# Redesigning a minibinder for a DnaD domain protein

The target was a DnaD domain protein from a Halanaerobiaceae bacterium.

Target sequence: MLEANDAYLQIPLNIFLDRRLKADDIVLLTSFFFLKNKEDKKEEDSVLEFRVDFLLNRLGITRNQFEFTLKRLENFSWISDVRDKAGGYKEIRINIPELSQEVYEQPGSRIARSWNKYFGNRMIKYEDVQELKKFVLDGMEEELVLKVMEFSGLRAEGSPFHYAKAVLMDLYSRGVLTVSDFDKHERKGGSDNGQHVSKTYRGKEKGVTGKSGKEYREDDYR

Starting binder: MSQENVDLIKEVLSPFVRAFSRELKEVGNVVKIRLVKTPNTYVNVTIHPDDGDLSFEFKEINGDDQ

The predicted pose of the binder on its target:
Amino acid sequence: MLEANDAYLQIPLNIFLDRRLKADDIVLLTSFFFLKNKEDKKEEDSVLEFRVDFLLNRLGITRNQFEFTLKRLENFSWISDVRDKAGGYKEIRINIPELSQEVYEQPGSRIARSWNKYFGNRMIKYEDVQELKKFVLDGMEEELVLKVMEFSGLRAEGSPFHYAKAVLMDLYSRGVLTVSDFDKHERKGGSDNGQHVSKTYRGKEKGVTGKSGKEYREDDYR
Amino acid sequence: MSQENVDLIKEVLSPFVRAFSRELKEVGNVVKIRLVKTPNTYVNVTIHPDDGDLSFEFKEINGDDQ
């Protein structure tokens, strides 16, 4: 066995950037690139033939899980021309689809990338990132979430994450979903002098139509 | 490279390396994977097995750096 410098297993970086793919999809797709790399014989540059039972055993997945994931990879254009072959083999064509910038930049993808910038050098917990991403997935503009993260990092005495989450929950409950919505309610003009916004009383703001419809809560977010 | 991408790569490559550990060890005790964007722009991932845990090293290569 020799040095592995010239024996790197090469995998397209894009399989990790395609946000449509789940972890199981990426594992299977990585396995296909691995198996293709191990072939000594060149049949087609992109065509792979493999024994299904071998792959199921190695990945520890069921036939149903495999077929479902295979269909997902086909739907997302990472594979095509799937054919059953004799002896329990399948043949597939492996593609590298061109991904638009939109696919790379899935909704909420900037939240983790901005975490240390806004919240400081702290250990990033996956669950916390997913909680903030959920606001974007539920319809809040990502730029608004990032704006809230930024000022929460400047204002919070304790946890910037919990501060930001509380602000986002309040904004969401009041239908403030875009930076434009936020800026309209932040129409400062210094007129927030007499407007004293209480902490929260969710049951009450639900019934205050005239106020909640026009007023953004300023809960010390400036 | 973003921390989100690093975390995802570790999450996916760990089970993959464990599943194919025997075949991957044919090139040594260290697993070397190259995540390719272009022939001159890629990330080298070096993975060290350590008694049930995997240790990852990432090195980015930019074609403009040569």

All structures and binding outcomes described here were computed, not measured.

## Round 1

In the binder's first strand, Val36 was changed to Trp and Lys37 to Ile. Val36 had packed against target Gln10 and made backbone hydrogen bonds with target Ile11 and Leu13, while Lys37 only grazed that leucine.

The variant ranked far lower than the starting design, which remained the incumbent. No reliable pose emerged. Tryptophan may be too bulky where the two backbones pair, though the changes were not tested separately.

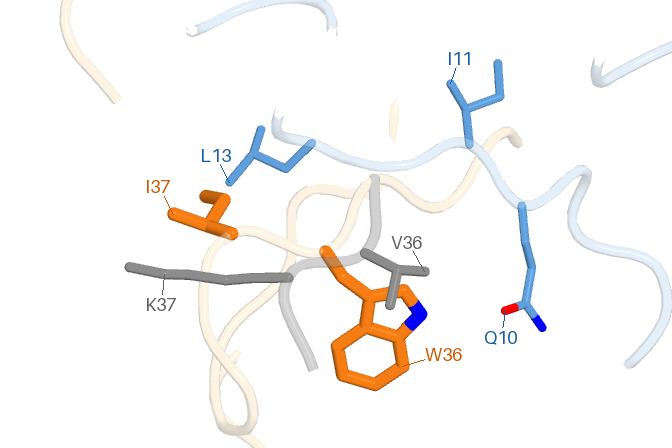
Val36 to Trp and Lys37 to Ile, overlaid on the earlier pose near target Gln10, Ile11 and Leu13, with old side chains gray, new ones orange and target residues blue. Each close-up shows one of several predicted models, with close polar atoms joined by dashes; the discussion ignores those that don't recur across predictions.

## Round 2

The binder's Phe16 became Leu, and Arg34 became Tyr. From the first helix, Phe16 had contacted target Leu9, Thr30, Ser31 and Phe34. Arg34, in the first strand, lay against target Tyr8 and Gln10 and paired with the backbone of Leu9 and Ile11.

This was predicted to impair binding severely, and the incumbent stayed. The pose shifted, with the leucine losing target Leu9 and the tyrosine losing Gln10. The smaller leucine may have underfilled the aromatic ring's site.

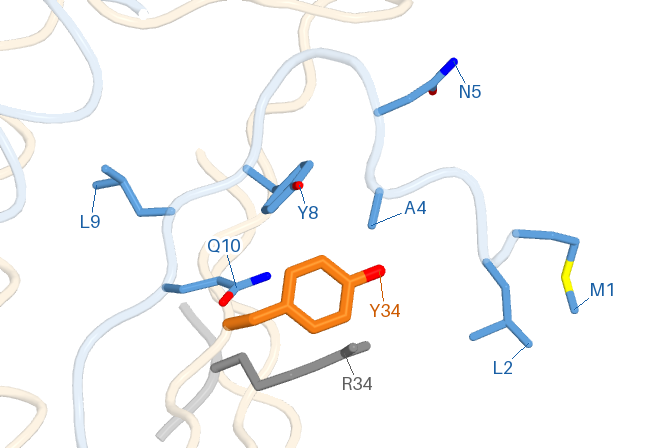
Arg34 to Tyr beside target Tyr8, Leu9 and Gln10.

## Round 3

The changes were Asn5 to Asp in the helix, and Lys25 to Pro and Gly63 to Leu in loops. Asn5 had brushed target Leu17, and the others made no lasting target contact.

The variant ranked higher and became the incumbent, carrying all three changes forward. Its contacts were essentially unchanged and did not explain the gain. Proline might stiffen its loop, and aspartate might suit nearby target arginines.

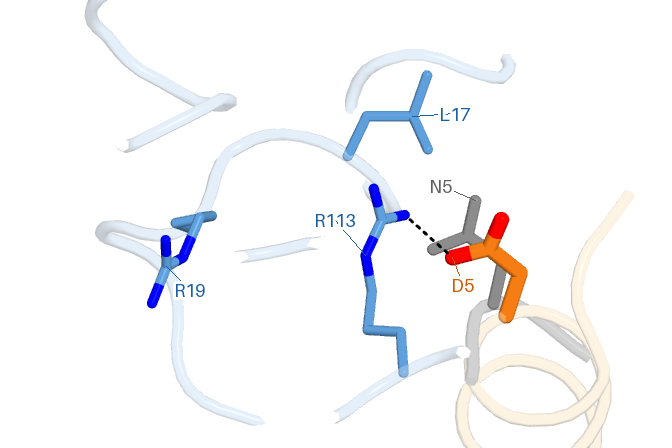
Asn5 to Asp near target Leu17, Arg19 and Arg113.

## Round 4

Early in the binder's helix, Gln3 went to Asp and Glu4 to Phe, while Leu24 went to Met in the following loop. Gln3 had no stable contact, Glu4 grazed target Ser114, and Leu24 rested on target Phe34.

These changes ranked lower and were dropped. Yet the phenylalanine reached target Leu13, the aspartate brushed Leu17, and the methionine kept Phe34. Binder Glu23 also gained a hydrogen bond to target Lys38, so the contacts gave no clear reason for the decline.

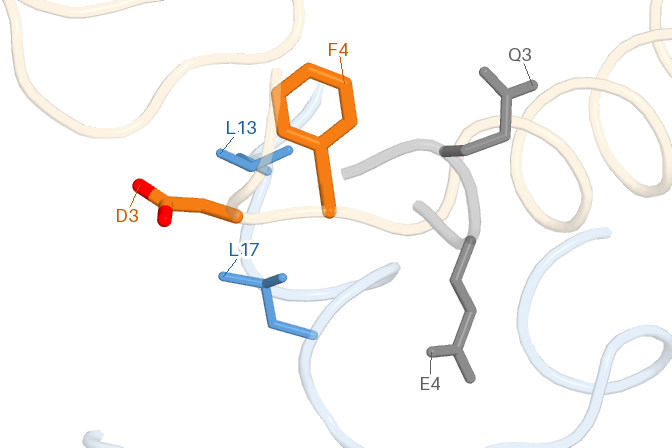
Glu4 to Phe and Gln3 to Asp near target Leu13 and Leu17, with the old binder overlaid on the new pose.

## Round 5

Arg34 to Gln was paired with Leu35 to Ala. Arg34 had lain along target Tyr8 and Gln10, and its strand neighbor Leu35 against target Leu13 and Phe16.

Predicted binding fell sharply, so neither was kept. The glutamine retained the backbone pairing and hydrogen-bonded to target Gln10, but the pose moved. Alanine still touched the leucine's partners, probably with too little bulk to fill the hydrophobic space between them.

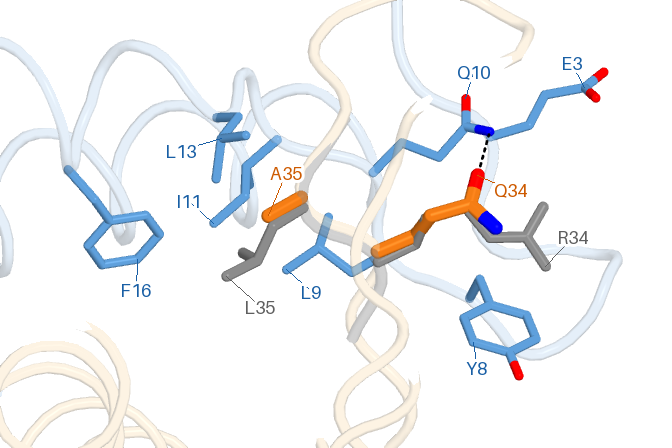
Arg34 to Gln and Leu35 to Ala facing target Tyr8, Gln10, Leu13 and Phe16.

## Round 6

Next came Ser2 to Glu, Ile9 to Val and Leu63 to Lys. Of the old binder residues, only Ile9 in the helix had a steady partner, target Phe16.

The ranking was about level, leaving the incumbent in place. Valine preserved that contact, suggesting that a slightly smaller hydrophobic group sufficed. The glutamate formed a salt bridge with target Arg110, without a net benefit.

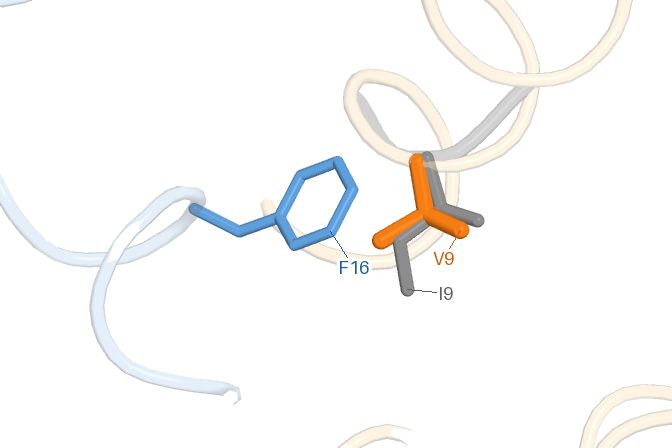
Ile9 to Val beside target Phe16.

## Round 7

This round changed Phe20 to Leu, Glu23 to Gln and Lys37 to Met. In the binder's helix, Phe20 had nestled among target Ser31, Phe34, Phe54, Arg58 and Leu59, while Glu23 touched Phe34 and formed a salt bridge with Arg58. Lys37 lay against target Leu13.

The variant ranked far below the incumbent and was discarded. Its pose could not be placed with confidence. Losing an aromatic ring and a charge pair together may have undermined this end of the helix.

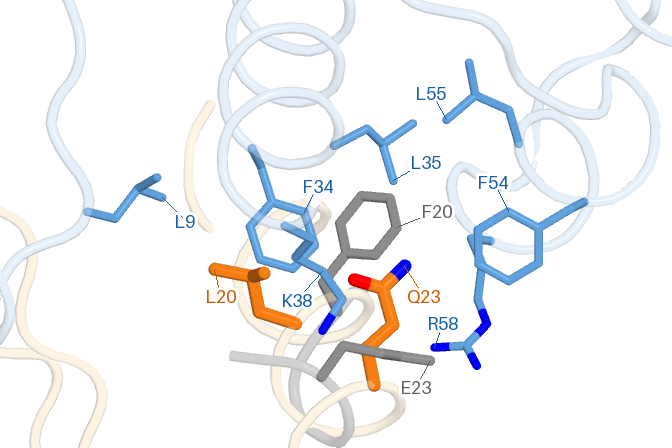
Phe20 to Leu and Glu23 to Gln, overlaid on the earlier pose near target Phe34, Phe54 and Arg58.

## Round 8

Pro15 became Thr in the binder's helix, and Asp50 became Lys in its second strand. Pro15 had made glancing contact with target Val27, and Asp50 had no steady partner.

The pair was predicted to improve binding, and both entered the new incumbent. Threonine packed against target Val27, while binder Ala19 traded a hydrogen bond with target Arg58 for packing on Leu59. Proline lacks the backbone NH that a helix uses for hydrogen bonding, so replacing it may have helped the helix settle. The lysine made no lasting target contact but could also have contributed.

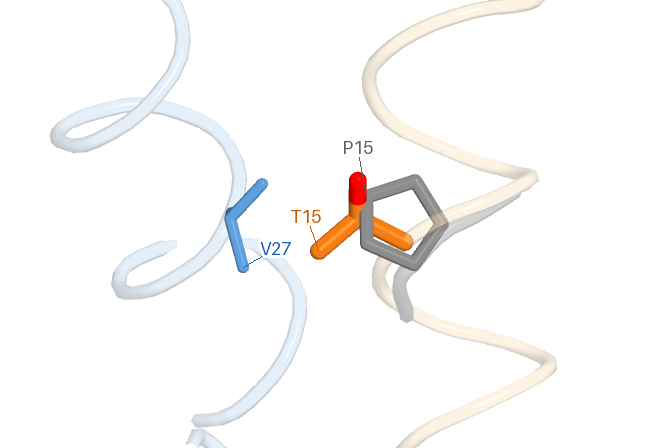
Pro15 to Thr beside target Val27.

## Round 9

Ile9 to Leu, Phe20 to Lys and Val36 to Ala were tried together. Ile9 had touched target Phe16, binder Phe20 had filled the site around target Phe34 and Phe54, and Val36 had paired with the target's strand.

The result ranked much lower and was set aside, with no trustworthy pose. Lysine would bring a positive charge into a largely hydrophobic site beside target Arg58, a plausible but unisolated cause.

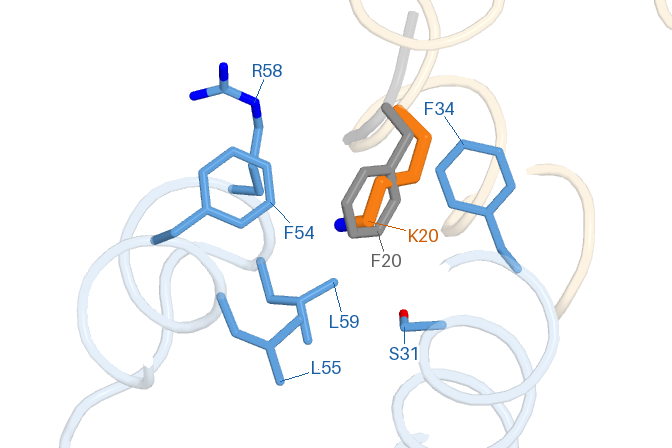
Phe20 to Lys, overlaid on the earlier pose near target Phe34, Phe54, Arg58 and Leu59.

## Round 10

Leu35 was changed to Asn, and Asn62 to Asp. Leu35 had packed against target Leu13 and Phe16, whereas Asn62, in the binder's third strand, had no stable target contact.

A large loss of binding was predicted, and the incumbent held. The new asparagine kept target Leu13 but lost Phe16, and the binder shifted. As with alanine earlier, this site appeared to need more hydrophobic bulk.

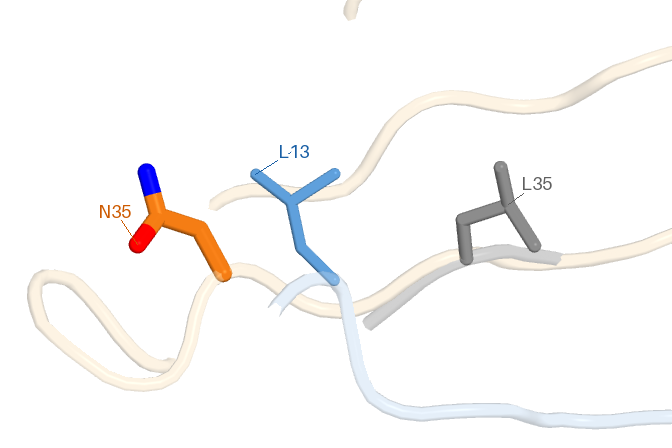
Leu35 to Asn near target Leu13, with the old binder overlaid on the new pose.

## Round 11

In the helix, Ala19 went to Glu and Phe20 to Thr. Ala19 had rested on target Leu59, beside the site that Phe20 occupied between target Phe34 and Phe54.

The variant ranked far lower and was not retained. Glutamate still touched target Leu59, but threonine merely grazed Arg58, and binder Glu23 and Leu24 lost their packing on target Phe34. The large ring had probably anchored its neighbors too.

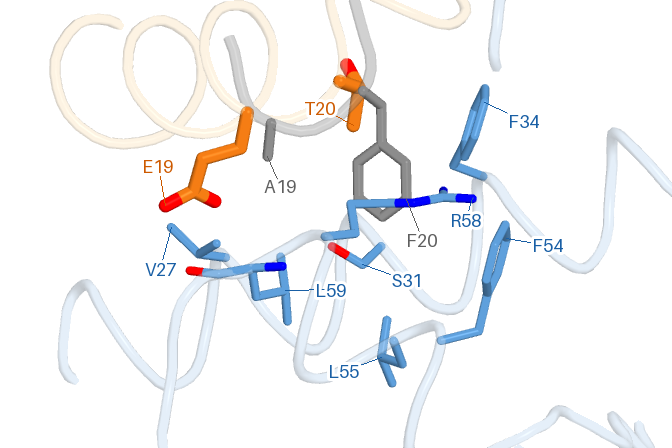
Phe20 to Thr and Ala19 to Glu near target Phe34, Phe54, Arg58 and Leu59.

## Round 12

Ala19 to Val was combined with Arg34 to Leu. Ala19 had contacted target Leu59. Arg34, besides its strand pairing and packing on target Tyr8 and Gln10, had hydrogen-bonded to target Asn5.

Together they were predicted to impair binding greatly, and both were dropped. Leucine kept the pairing but exchanged target Asn5 and Tyr8 for Ala4 and Ala7. Valine reached target Arg58, while binder Phe20 lost both that residue and Phe54. The branched valine may have crowded the neighboring ring out of position.

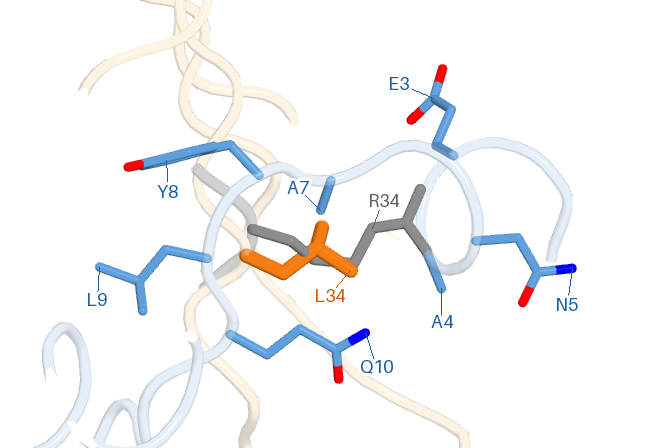
Arg34 to Leu near target Ala4, Asn5, Ala7, Tyr8 and Gln10.

## Round 13

The binder received Val12 to Ala, Phe16 to Tyr and Leu24 to Tyr. Val12 had packed among target Phe16, Ala23, Ile26 and Val27. Binder Phe16 had touched target Leu9, Thr30, Ser31 and Phe34, the last shared with Leu24.

The incumbent stayed, as this variant ranked much lower. Alanine barely reached the valine's patch, Tyr16 lost target Ser31, and Tyr24 found no steady partner. Thinner packing along the helix was a likely reason.

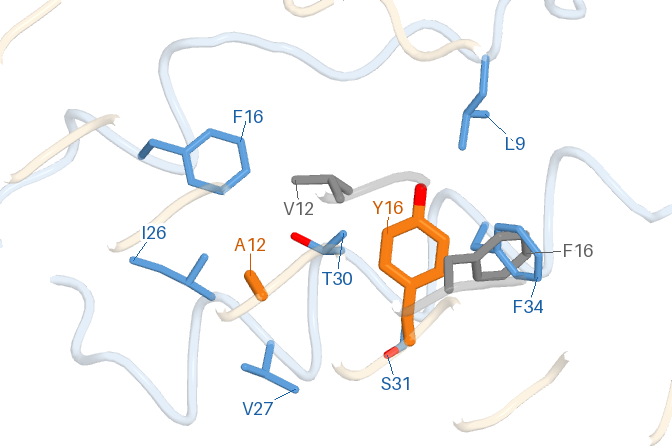
Phe16 to Tyr and Val12 to Ala near target Phe16, Ile26, Val27, Thr30 and Phe34.

## Round 14

Here the changes were Leu8 to Val, Val12 to Tyr and Asn44 to Leu. Binder Leu8 and Val12 had shared target Phe16, Ala23 and Ile26, with Val12 also reaching Val27. Asn44, in the second strand, lay against target Tyr8.

Predicted binding dropped steeply, and none was kept. Val8 and Leu44 made no lasting contact, and Tyr12 lost target Val27. With the alanine result, this suggested that position 12 suited a medium-sized side chain.

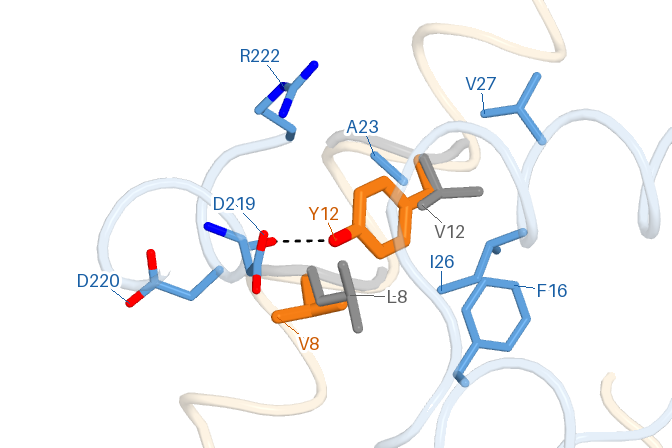
Val12 to Tyr and Leu8 to Val near target Phe16, Ala23, Ile26 and Val27.

## Round 15

Phe16 to Tyr returned, now with Lys32 to Met and Leu35 to Phe. Binder Phe16 had sat between target Leu9 and Phe34, Lys32 had touched target Tyr8 and paired with Leu9, and Leu35 had contacted target Leu13 and Phe16.

This set ranked far lower and was abandoned. No dependable pose was found. An added hydroxyl at position 16 or a larger ring at 35 may have overfilled a snug site.

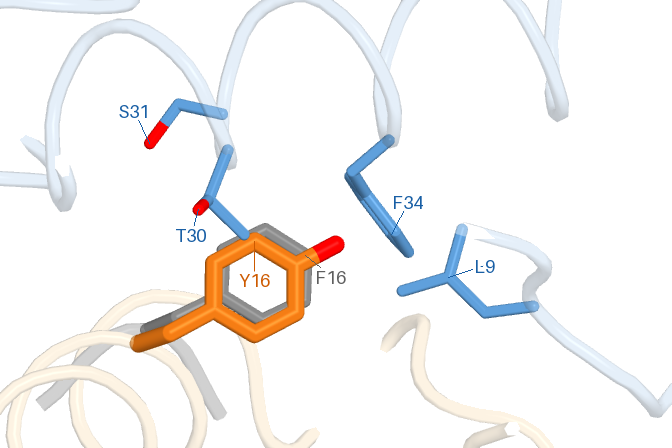
Phe16 to Tyr near target Leu9, Thr30, Ser31 and Phe34.

## Round 16

In the binder's strands, Lys37 became Leu and Asn44 became Asp. Lys37 had skimmed target Leu13, and Asn44 had packed against target Tyr8.

Predicted binding was essentially unchanged, so the incumbent remained. Leucine packed on target Leu13, and the similarly shaped aspartate kept Tyr8. Both positions seemed to have some latitude.

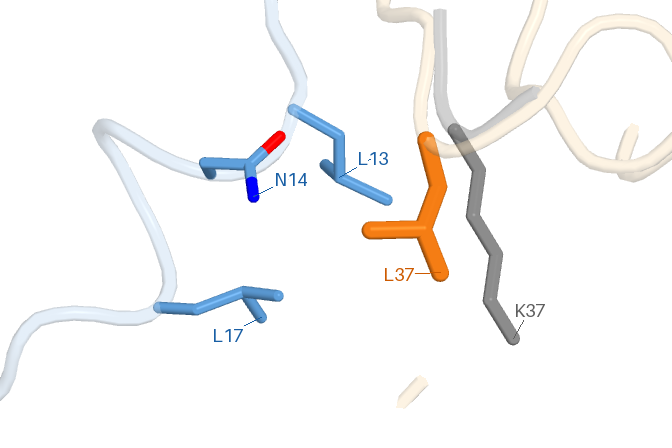
Lys37 to Leu near target Leu13, Asn14 and Leu17.

## Round 17

Asp5 went to Glu, and Lys32 to Gly. In the incumbent, Asp5 formed a salt bridge with target Arg19, while Lys32 lay against target Tyr8 and paired with Leu9.

The variant ranked about the same and was not adopted. Glutamate exchanged the salt bridge for packing on target Leu17. Glycine lost target Tyr8 but kept the backbone hydrogen bond, suggesting that the backbone mattered more here than the side chain.

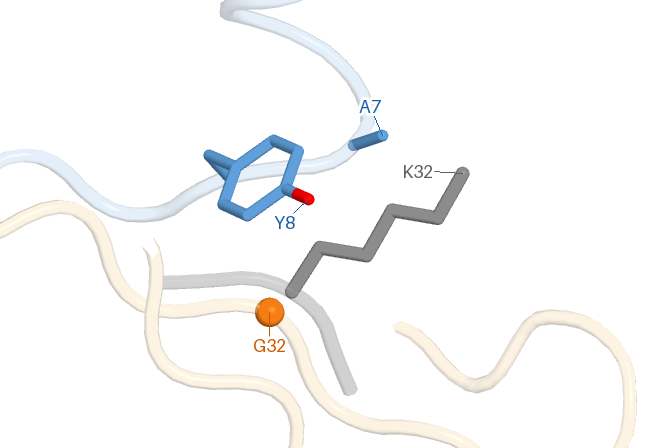
Lys32 to Gly near target Ala7 and Tyr8.

## Round 18

The changes were Leu8 to Lys, Leu13 to Val and Leu24 to Tyr. Binder Leu8 had touched target Phe16, Ala23 and Ile26, binder Leu13 had also met target Phe16, and Leu24 had rested on target Phe34.

They were predicted to impair binding heavily and were discarded. The pose shifted, and valine lost its target contact, though tyrosine kept Phe34. Lysine hydrogen-bonded to the backbone of target Phe16 but sat near the like charge of Arg19. Repulsion and reduced hydrophobic packing probably both contributed.

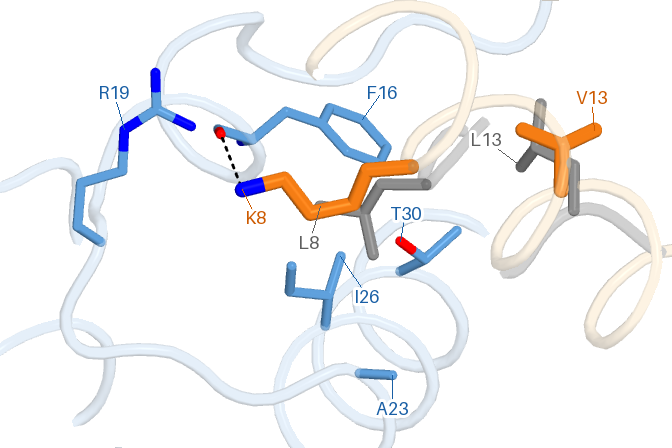
Leu8 to Lys and Leu13 to Val near target Phe16, Arg19, Ala23 and Ile26.

## The resulting design

The best design was the incumbent from round 8, carrying Asn5 to Asp, Pro15 to Thr, Lys25 to Pro, Asp50 to Lys and Gly63 to Leu. It ranked far higher than the start, with a confidently predicted interface.

Final binder: MSQEDVDLIKEVLSTFVRAFSRELPEVGNVVKIRLVKTPNTYVNVTIHPKDGDLSFEFKEINLDDQ

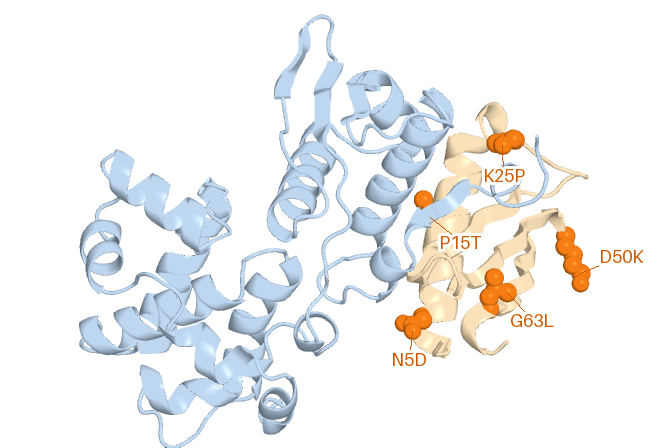
The final complex, with the target pale blue, the binder pale orange and side chains differing from the start as orange spheres.

## What this target wants

The predictions favored a hydrophobic helix face beside a strand paired with the target's backbone. On the binder's helix, that meant phenylalanines at 16 and 20, flanking target Phe34, and aliphatic Leu8, Val12 and Leu13 around target Phe16. Position 9 accepted Ile or Val. The best design also had Thr rather than Pro at 15, a small Ala at 19, Glu23 opposite target Arg58, and Leu24 on target Phe34.

Along the binder's strand, the predictions favored backbone pairing through positions 32, 34 and 36, with Arg at 34, a hydrophobic Leu at 35 and a compact Val at 36. Side chains at 5, 32, 37, 44 and 63 had more freedom.

The predictions argued against shrinking or enlarging the central hydrophobic residues, making them polar, or placing lysine beside target Arg19 or Arg58. Because changes always came in groups, these preferences remain inferences, best supported at binder positions 16, 20, 34 and 35, where several different replacements all accompanied large predicted losses.